The target was a DUF3144 domain-containing protein from Nitrososphaerota. Its site was a mostly helical, largely hydrophobic surface with loops at either end.

Target: MNKEISDFIKNHIEMLVSQTKAYQPFIKTAFPAMNMADACMNLIAANAFSVFLSQYAMRMLSPTESDYMEFGTLIAQYVNKINEIFPK

Starting 93-residue minibinder: SVKEVIEALKKNKNDSLEKLANAKTLEEVRKVLEDFEETKDELFDELYDELKKEGLDPEDILLYLSPQFTTPVVFAVQEKIREVRERLARENS

Structure prediction before any mutation:
Amino acid sequence: MNKEISDFIKNHIEMLVSQTKAYQPFIKTAFPAMNMADACMNLIAANAFSVFLSQYAMRMLSPTESDYMEFGTLIAQYVNKINEIFPK
Amino acid sequence: SVKEVIEALKKNKNDSLEKLANAKTLEEVRKVLEDFEETKDELFDELYDELKKEGLDPEDILLYLSPQFTTPVVFAVQEKIREVRERLARENS
Repeated sequence: MNKEISDFIKNHIEMLVSQTKAYQPFIKTAFPAMNMADACMNLIAANAFSVFLSQYAMRMLSPTESDYMEFGTLIAQYVNKINEIFPK
Repeated sequence: SVKEVIEALKKNKNDSLEKLANAKTLEEVRKVLEDFEETKDELFDELYDELKKEGLDPEDILLYLSPQFTTPVVFAVQEKIREVRERLARENS
């Protein structure tokens, strides 16, 4: 993955992580049976995925299979941070 | 109203997908993407205001909704870019 794109996605994910406390009332209302950390991580991942696709699209490029896997690895790096914020 | 803006977001998504199906050049794909993003941004600004008027928290709701109206179109753009580039590569071989 291009370093400029990777850095942009990292910065975006870190912004979303910093806002996670604000998401609790919404998650408890919309997904009351869901583990809070899992629900939060899914929302962050879904939003970051649209950013990942858009970063390539604005350059008229398509992600390779390797780029998709690298994105998945990047997302996984934040799971522990979210679990620390929302312990079971 | 919130409902009217959401219906406009759905229409923008569906209209953009139709335009992409007919796009044959990267320039056409770029134009569809640019028009989609511009309209989407305008409608999200409207949705933000409508949600605040109703006393709702717009940031949480938009975090959830943004990928719903964005990812289908941008993914289709990605697939169309691949299709066009493959065709151009064959024509130049």

Nothing was tested at the bench: all structures and effects on binding were model predictions.

The binder's third helix ran from the target's aromatic patch (Tyr23, Phe26, Phe31), past Ser50, Leu53 and Ala57, to the loop spanning Met60 to Pro63. Its second helix also covered target Ala57 and Met60. Each round mutated the template, meaning the best design so far.

## Round 1: R30N and V74K

Binder Arg30, in helix 2, lay against target Met60, while Val74, in helix 3, touched target Leu53 and Ser54. With asparagine and lysine in their places, the design scored far below the template and could not be placed reliably. A charge beside Leu53 may have been costly, but the mutations' effects could not be separated.

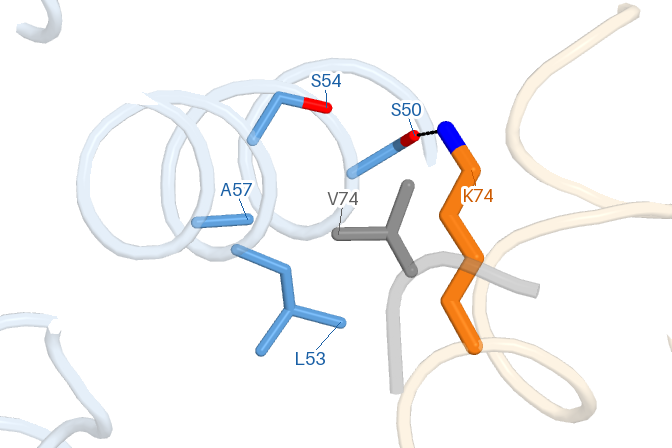
V74K near target Ser50, Leu53, Ser54 and Ala57, with the old side chain gray, the new one orange and target residues blue. Only one of the repeated predictions is pictured each time, with dashes for its possible hydrogen bonds; the description keeps to bonds found in a majority of the models.

## Round 2: R30I

Binder Arg30, the neighbour of target Met60, was next mutated alone, to isoleucine. Computed binding fell sharply, again without a trustworthy pose. Arginine's reach or helix-forming tendency may have mattered, though there were no contacts to judge by.

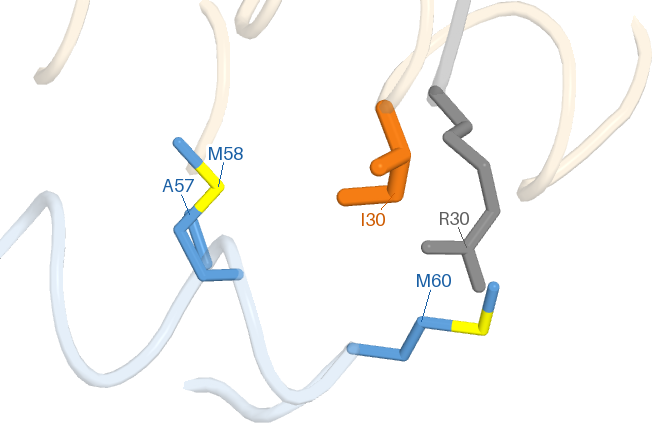
R30I beside target Ala57, Met58 and Met60.

## Round 3: L63Y

Leu63, in binder helix 3, sat among target Leu16, Tyr23, Leu43 and Asn47. Tyrosine here was predicted to be strongly deleterious. No convincing complex emerged; perhaps the larger, more polar side chain suited this pocket less well.

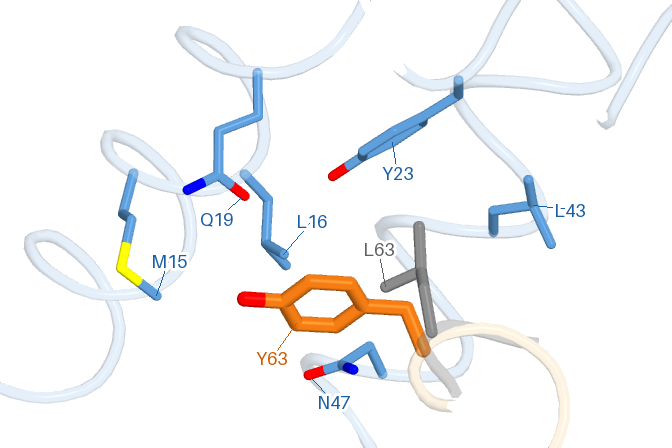
L63Y among target Leu16, Tyr23, Leu43 and Asn47.

## Round 4: R85P

Arg85, late in binder helix 3, hydrogen-bonded to the backbone of target Met60. The proline variant scored below the template. Proline made no lasting contact, binder Thr70 left target Ser50, and binder Gln78 lost its bond to the backbone of target Ser62. Besides lacking a hydrogen-bond donor, proline probably distorted the helix.

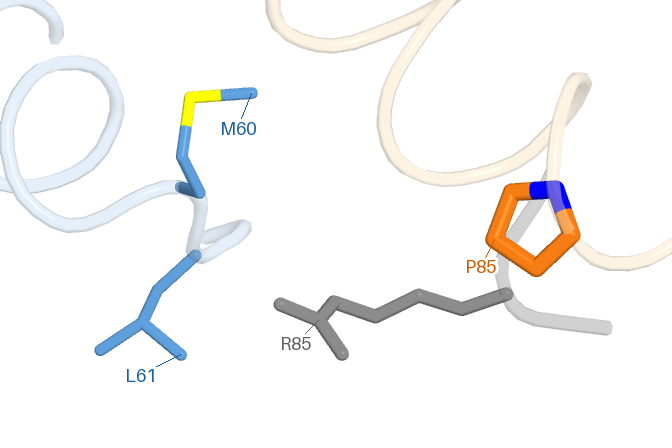
R85P next to target Met60 and Leu61.

## Round 5: Q78H

Gln78, in binder helix 3, hydrogen-bonded to target Leu53, Leu61 and Ser62 and touched Ala57 and Pro63. Histidine was predicted to be neutral and was not kept. It preserved the bonds to the Leu53 and Leu61 backbones and reached target Tyr56, apparently a fair substitute.

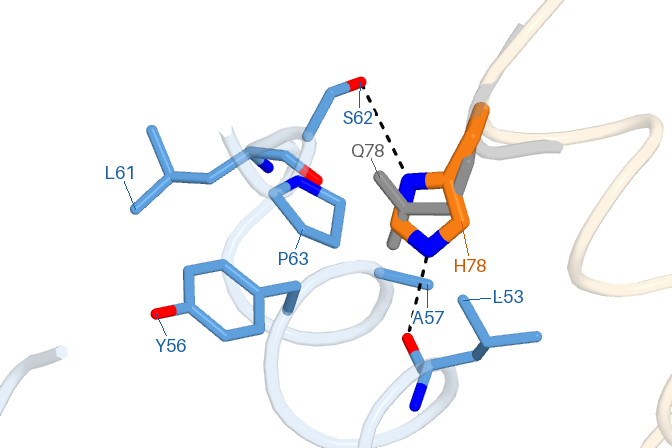
Q78H with target Leu53, Tyr56, Leu61 and Ser62.

## Round 6: V74Y

Binder Val74, resting on target Leu53 and Ser54, became tyrosine. Computed binding rose greatly, and this became the template.

Tyr74 had the same partners, but its surroundings changed. Binder Thr70 and Thr71 now hydrogen-bonded to target Ser50, and binder Val77 met target Ala57, while binder Gln78 gave up its bonds to target Leu53 and Leu61. The ring probably covered the target helix more fully and adjusted how the helices sat together.

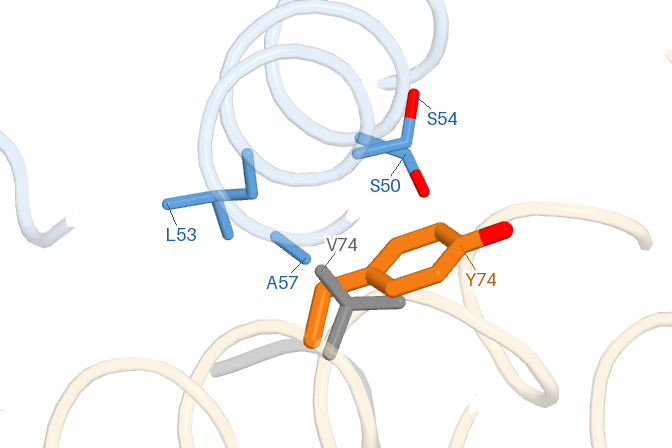
V74Y facing target Ser50, Leu53, Ser54 and Ala57.

## Round 7: R30L and Y64W

Binder Arg30 touched target Met60, and Tyr64, in helix 3, touched target Phe26, Phe31 and Leu43. Replacing them with leucine and tryptophan was expected to reduce affinity severely. Leu30 still met Met60, but Trp64 lost Phe31. Either mutation could have been responsible, although every variant lacking Arg30 had fared badly.

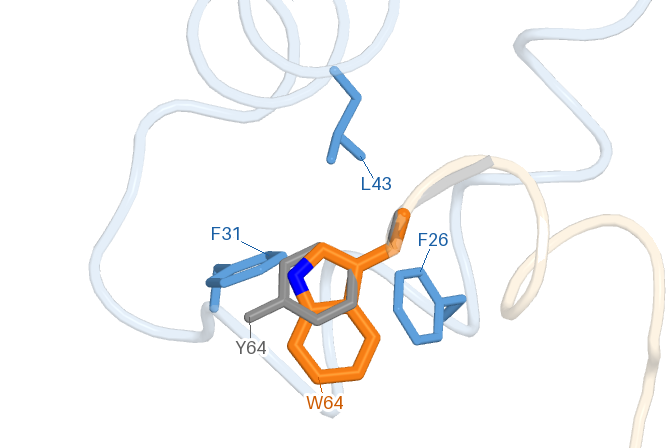
Y64W with target Phe26, Phe31 and Leu43.

## Round 8: L63Y with Tyr74

Tyrosine was tried again at binder Leu63, which now touched target Leu16, Tyr23 and Asn47. By the model, the variant was less likely to bind. This time it had a pose, adding contact with target Leu43 and a hydrogen bond to the backbone of target Ile44. Those gains presumably did not repay the cost of accommodating the ring and its hydroxyl.

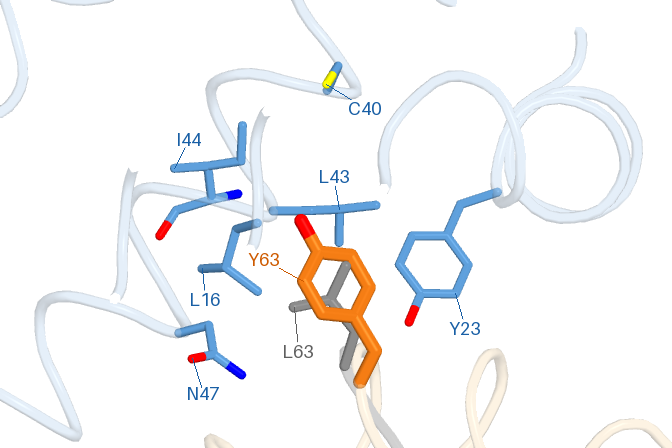
L63Y surrounded by target Leu16, Tyr23, Leu43, Ile44 and Asn47.

## Round 9: Q78L

Binder Gln78, by now contacting target Ser62 and Pro63, became leucine. Computed binding hardly moved, so the template stood. Leucine lay against target Leu53, Tyr56, Ala57 and Pro63, and its backbone still bonded to Ser62, suggesting that a polar side chain was dispensable.

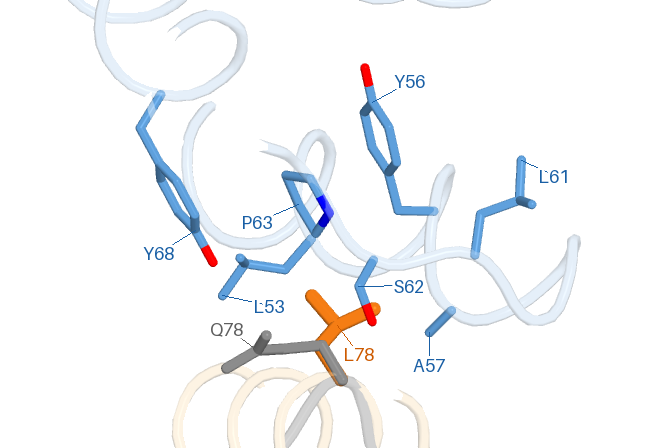
Q78L among target Leu53, Tyr56, Ala57, Ser62 and Pro63.

## Round 10: L33F

Leu33, in binder helix 2, touched target Ala57. Phenylalanine was predicted to be beneficial and was carried forward. It kept Ala57 and reached target Met58, while binder Tyr74 gained target Ser50. The ring likely covered hydrophobic surface beyond leucine's reach.

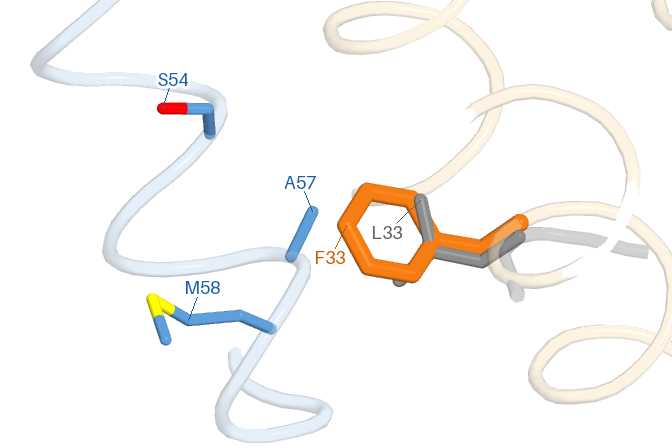
L33F beside target Ser54, Ala57 and Met58.

## Round 11: L63R and Y64M

Binder Leu63 contacted target Tyr23, Leu43 and Asn47, and its neighbour Tyr64 contacted target Phe26, Phe31 and Leu43. The arginine and methionine pair scored far below the template.

Arg63 turned toward target Met15 and Gln19, hydrogen-bonding to the latter. Met64 touched target Tyr23 and Phe26 but lost Phe31 and Leu43, and binder Asp60 also left Phe26. Together, the mutations seem to have sacrificed hydrophobic packing that polar contacts could not replace.

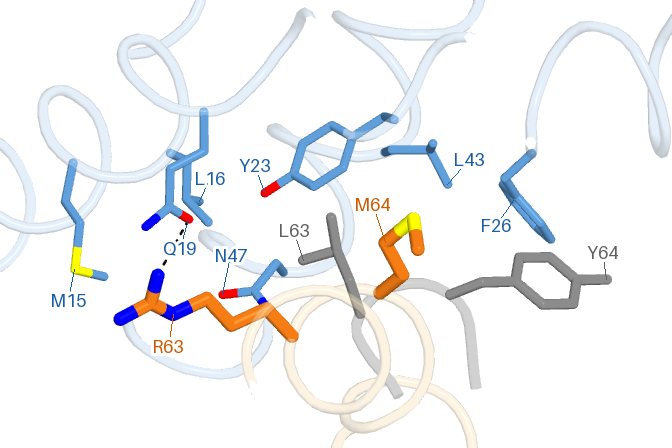
L63R and Y64M with target Met15, Gln19, Tyr23, Phe26 and Leu43.

## Round 12: D60P and Q78T

Asp60, early in binder helix 3, lay on target Tyr23 and Phe26. Binder Gln78 contacted target Ser62 and Pro63 and hydrogen-bonded to target Tyr68. Proline and threonine together were expected to enhance affinity, and both entered the template.

Pro60 kept both aromatic partners. Thr78 touched target Tyr56, Ala57, Ser62 and Pro63 without glutamine's hydrogen bonds, and binder Arg82 lost its backbone bond to Ser62. Proline may suit aromatic rings better than a carboxylate does, and is often tolerated near a helix's start, but neither mutation was tried alone.

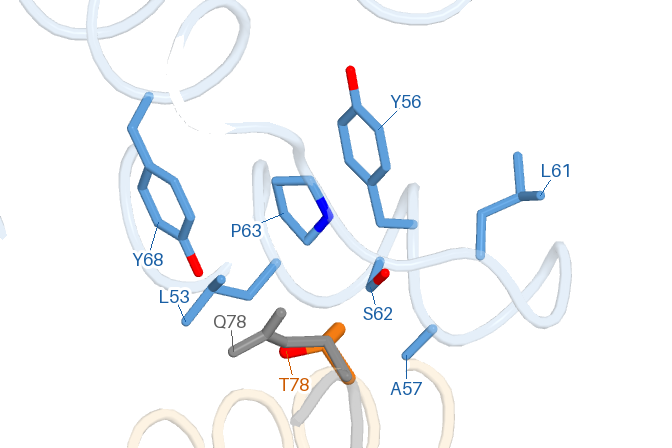
Q78T near target Tyr56, Ala57, Ser62, Pro63 and Tyr68.

## Round 13: L62F

Leu62, in binder helix 3, had no persistent target contact. Phenylalanine scored level with the template and was not adopted. It found no partner either, probably because this position faced away from the site.

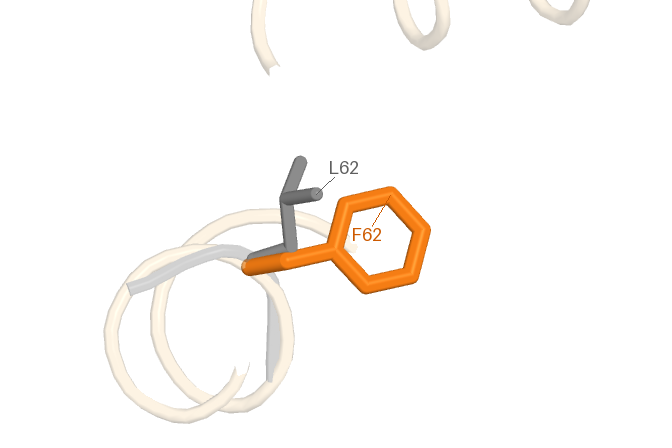
L62F, with no target residue near enough to draw.

## Round 14: F33Y

Binder Phe33 covered target Ala57 and Met58. Adding a hydroxyl was predicted to be neutral, so phenylalanine stayed. Tyrosine kept both contacts, suggesting that the ring was what counted.

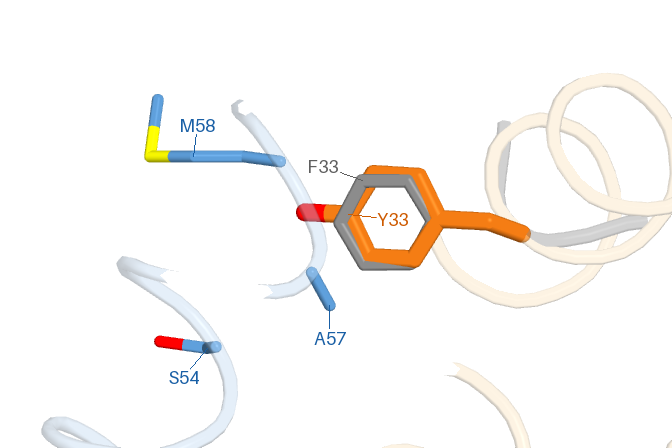
F33Y against target Ser54, Ala57 and Met58.

## Round 15: V29A

Val29, in binder helix 2, leaned on target Met60. Trimming it to alanine left computed binding about the same, and valine was retained. Alanine only grazed Met60, so this contact apparently contributed little.

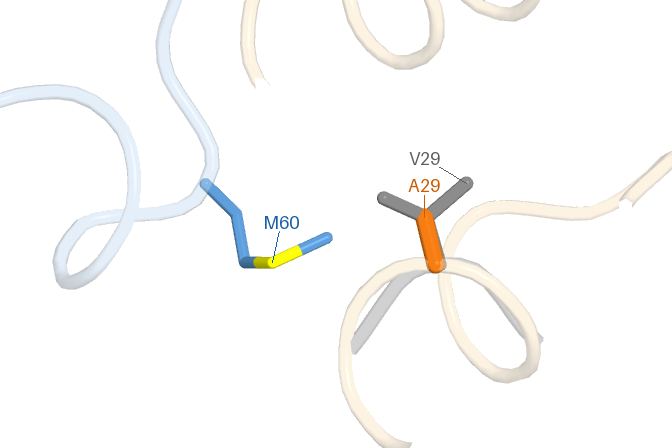
V29A beside target Met60.

## Round 16: L26Q

Binder Leu26, a turn earlier, also touched target Met60. Glutamine was expected to leave affinity essentially unchanged and was not kept. It maintained the contact, and binder Phe33 now reached Met60 too. This position was perhaps exposed enough to accept an amide.

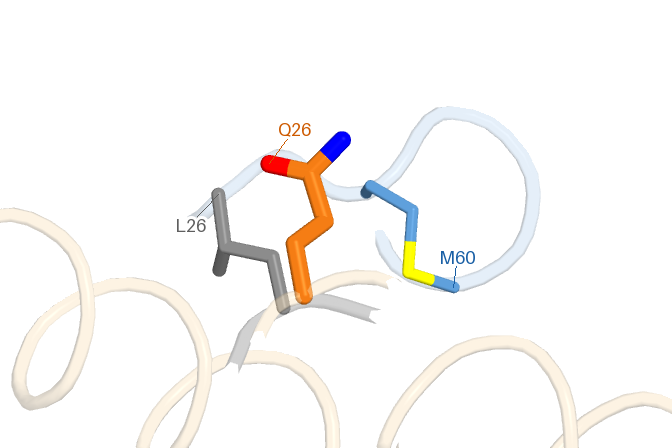
L26Q next to target Met60.

## Round 17: I61W

Ile61, in binder helix 3, rested on target Phe26. The model found the tryptophan variant about as likely to bind, and the template remained. Trp61 touched only Phe26, so its extra bulk seemingly added nothing useful.

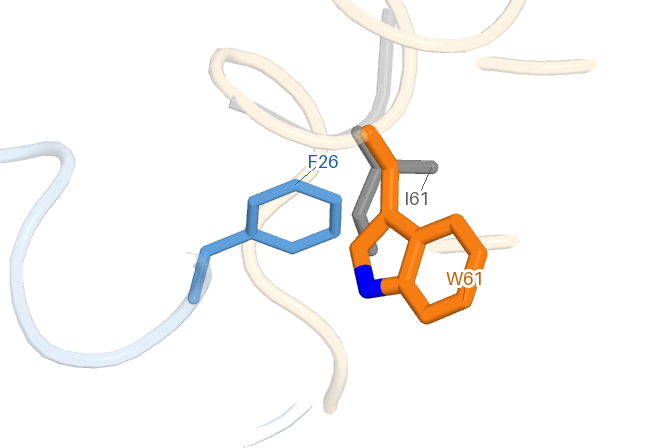
I61W alongside target Phe26.

## The best design and what the target favored

The best design came from round 12. It carried L33F, D60P, V74Y and Q78T and scored far above the start, with a confidently predicted interface.

Final sequence: SVKEVIEALKKNKNDSLEKLANAKTLEEVRKVFEDFEETKDELFDELYDELKKEGLDPEPILLYLSPQFTTPVYFAVTEKIREVRERLARENS

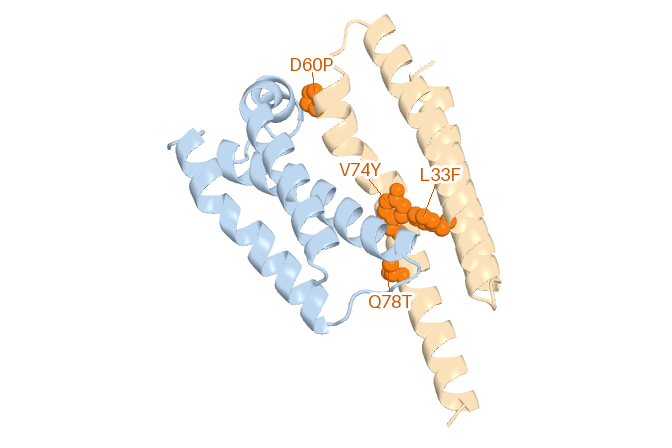
The final complex, with the target pale blue, the binder pale orange and side chains differing from the start as orange spheres.

The predictions favored a long binder helix with mostly hydrophobic contacts. At its centre, they preferred tyrosine at 74 over target Leu53 and Ser54, with binder Thr70 and Thr71 bonding to target Ser50. At the aromatic patch, they favored binder Leu63 and Tyr64, although the latter was never varied alone. Binder Pro60 and Thr78 helped as a pair, and position 78 also tolerated histidine and leucine.

Near the target's Met60 loop, the model favored an aromatic ring at binder position 33 and arginines at 30 and 85, while positions 26, 29, 61 and 62 accepted the mutations tried. It argued against tyrosine at 63, proline at 85 and replacing Arg30. On the weaker evidence of paired mutations, it also disfavored positive charge at 63 or 74, where the binder met hydrophobic target surface.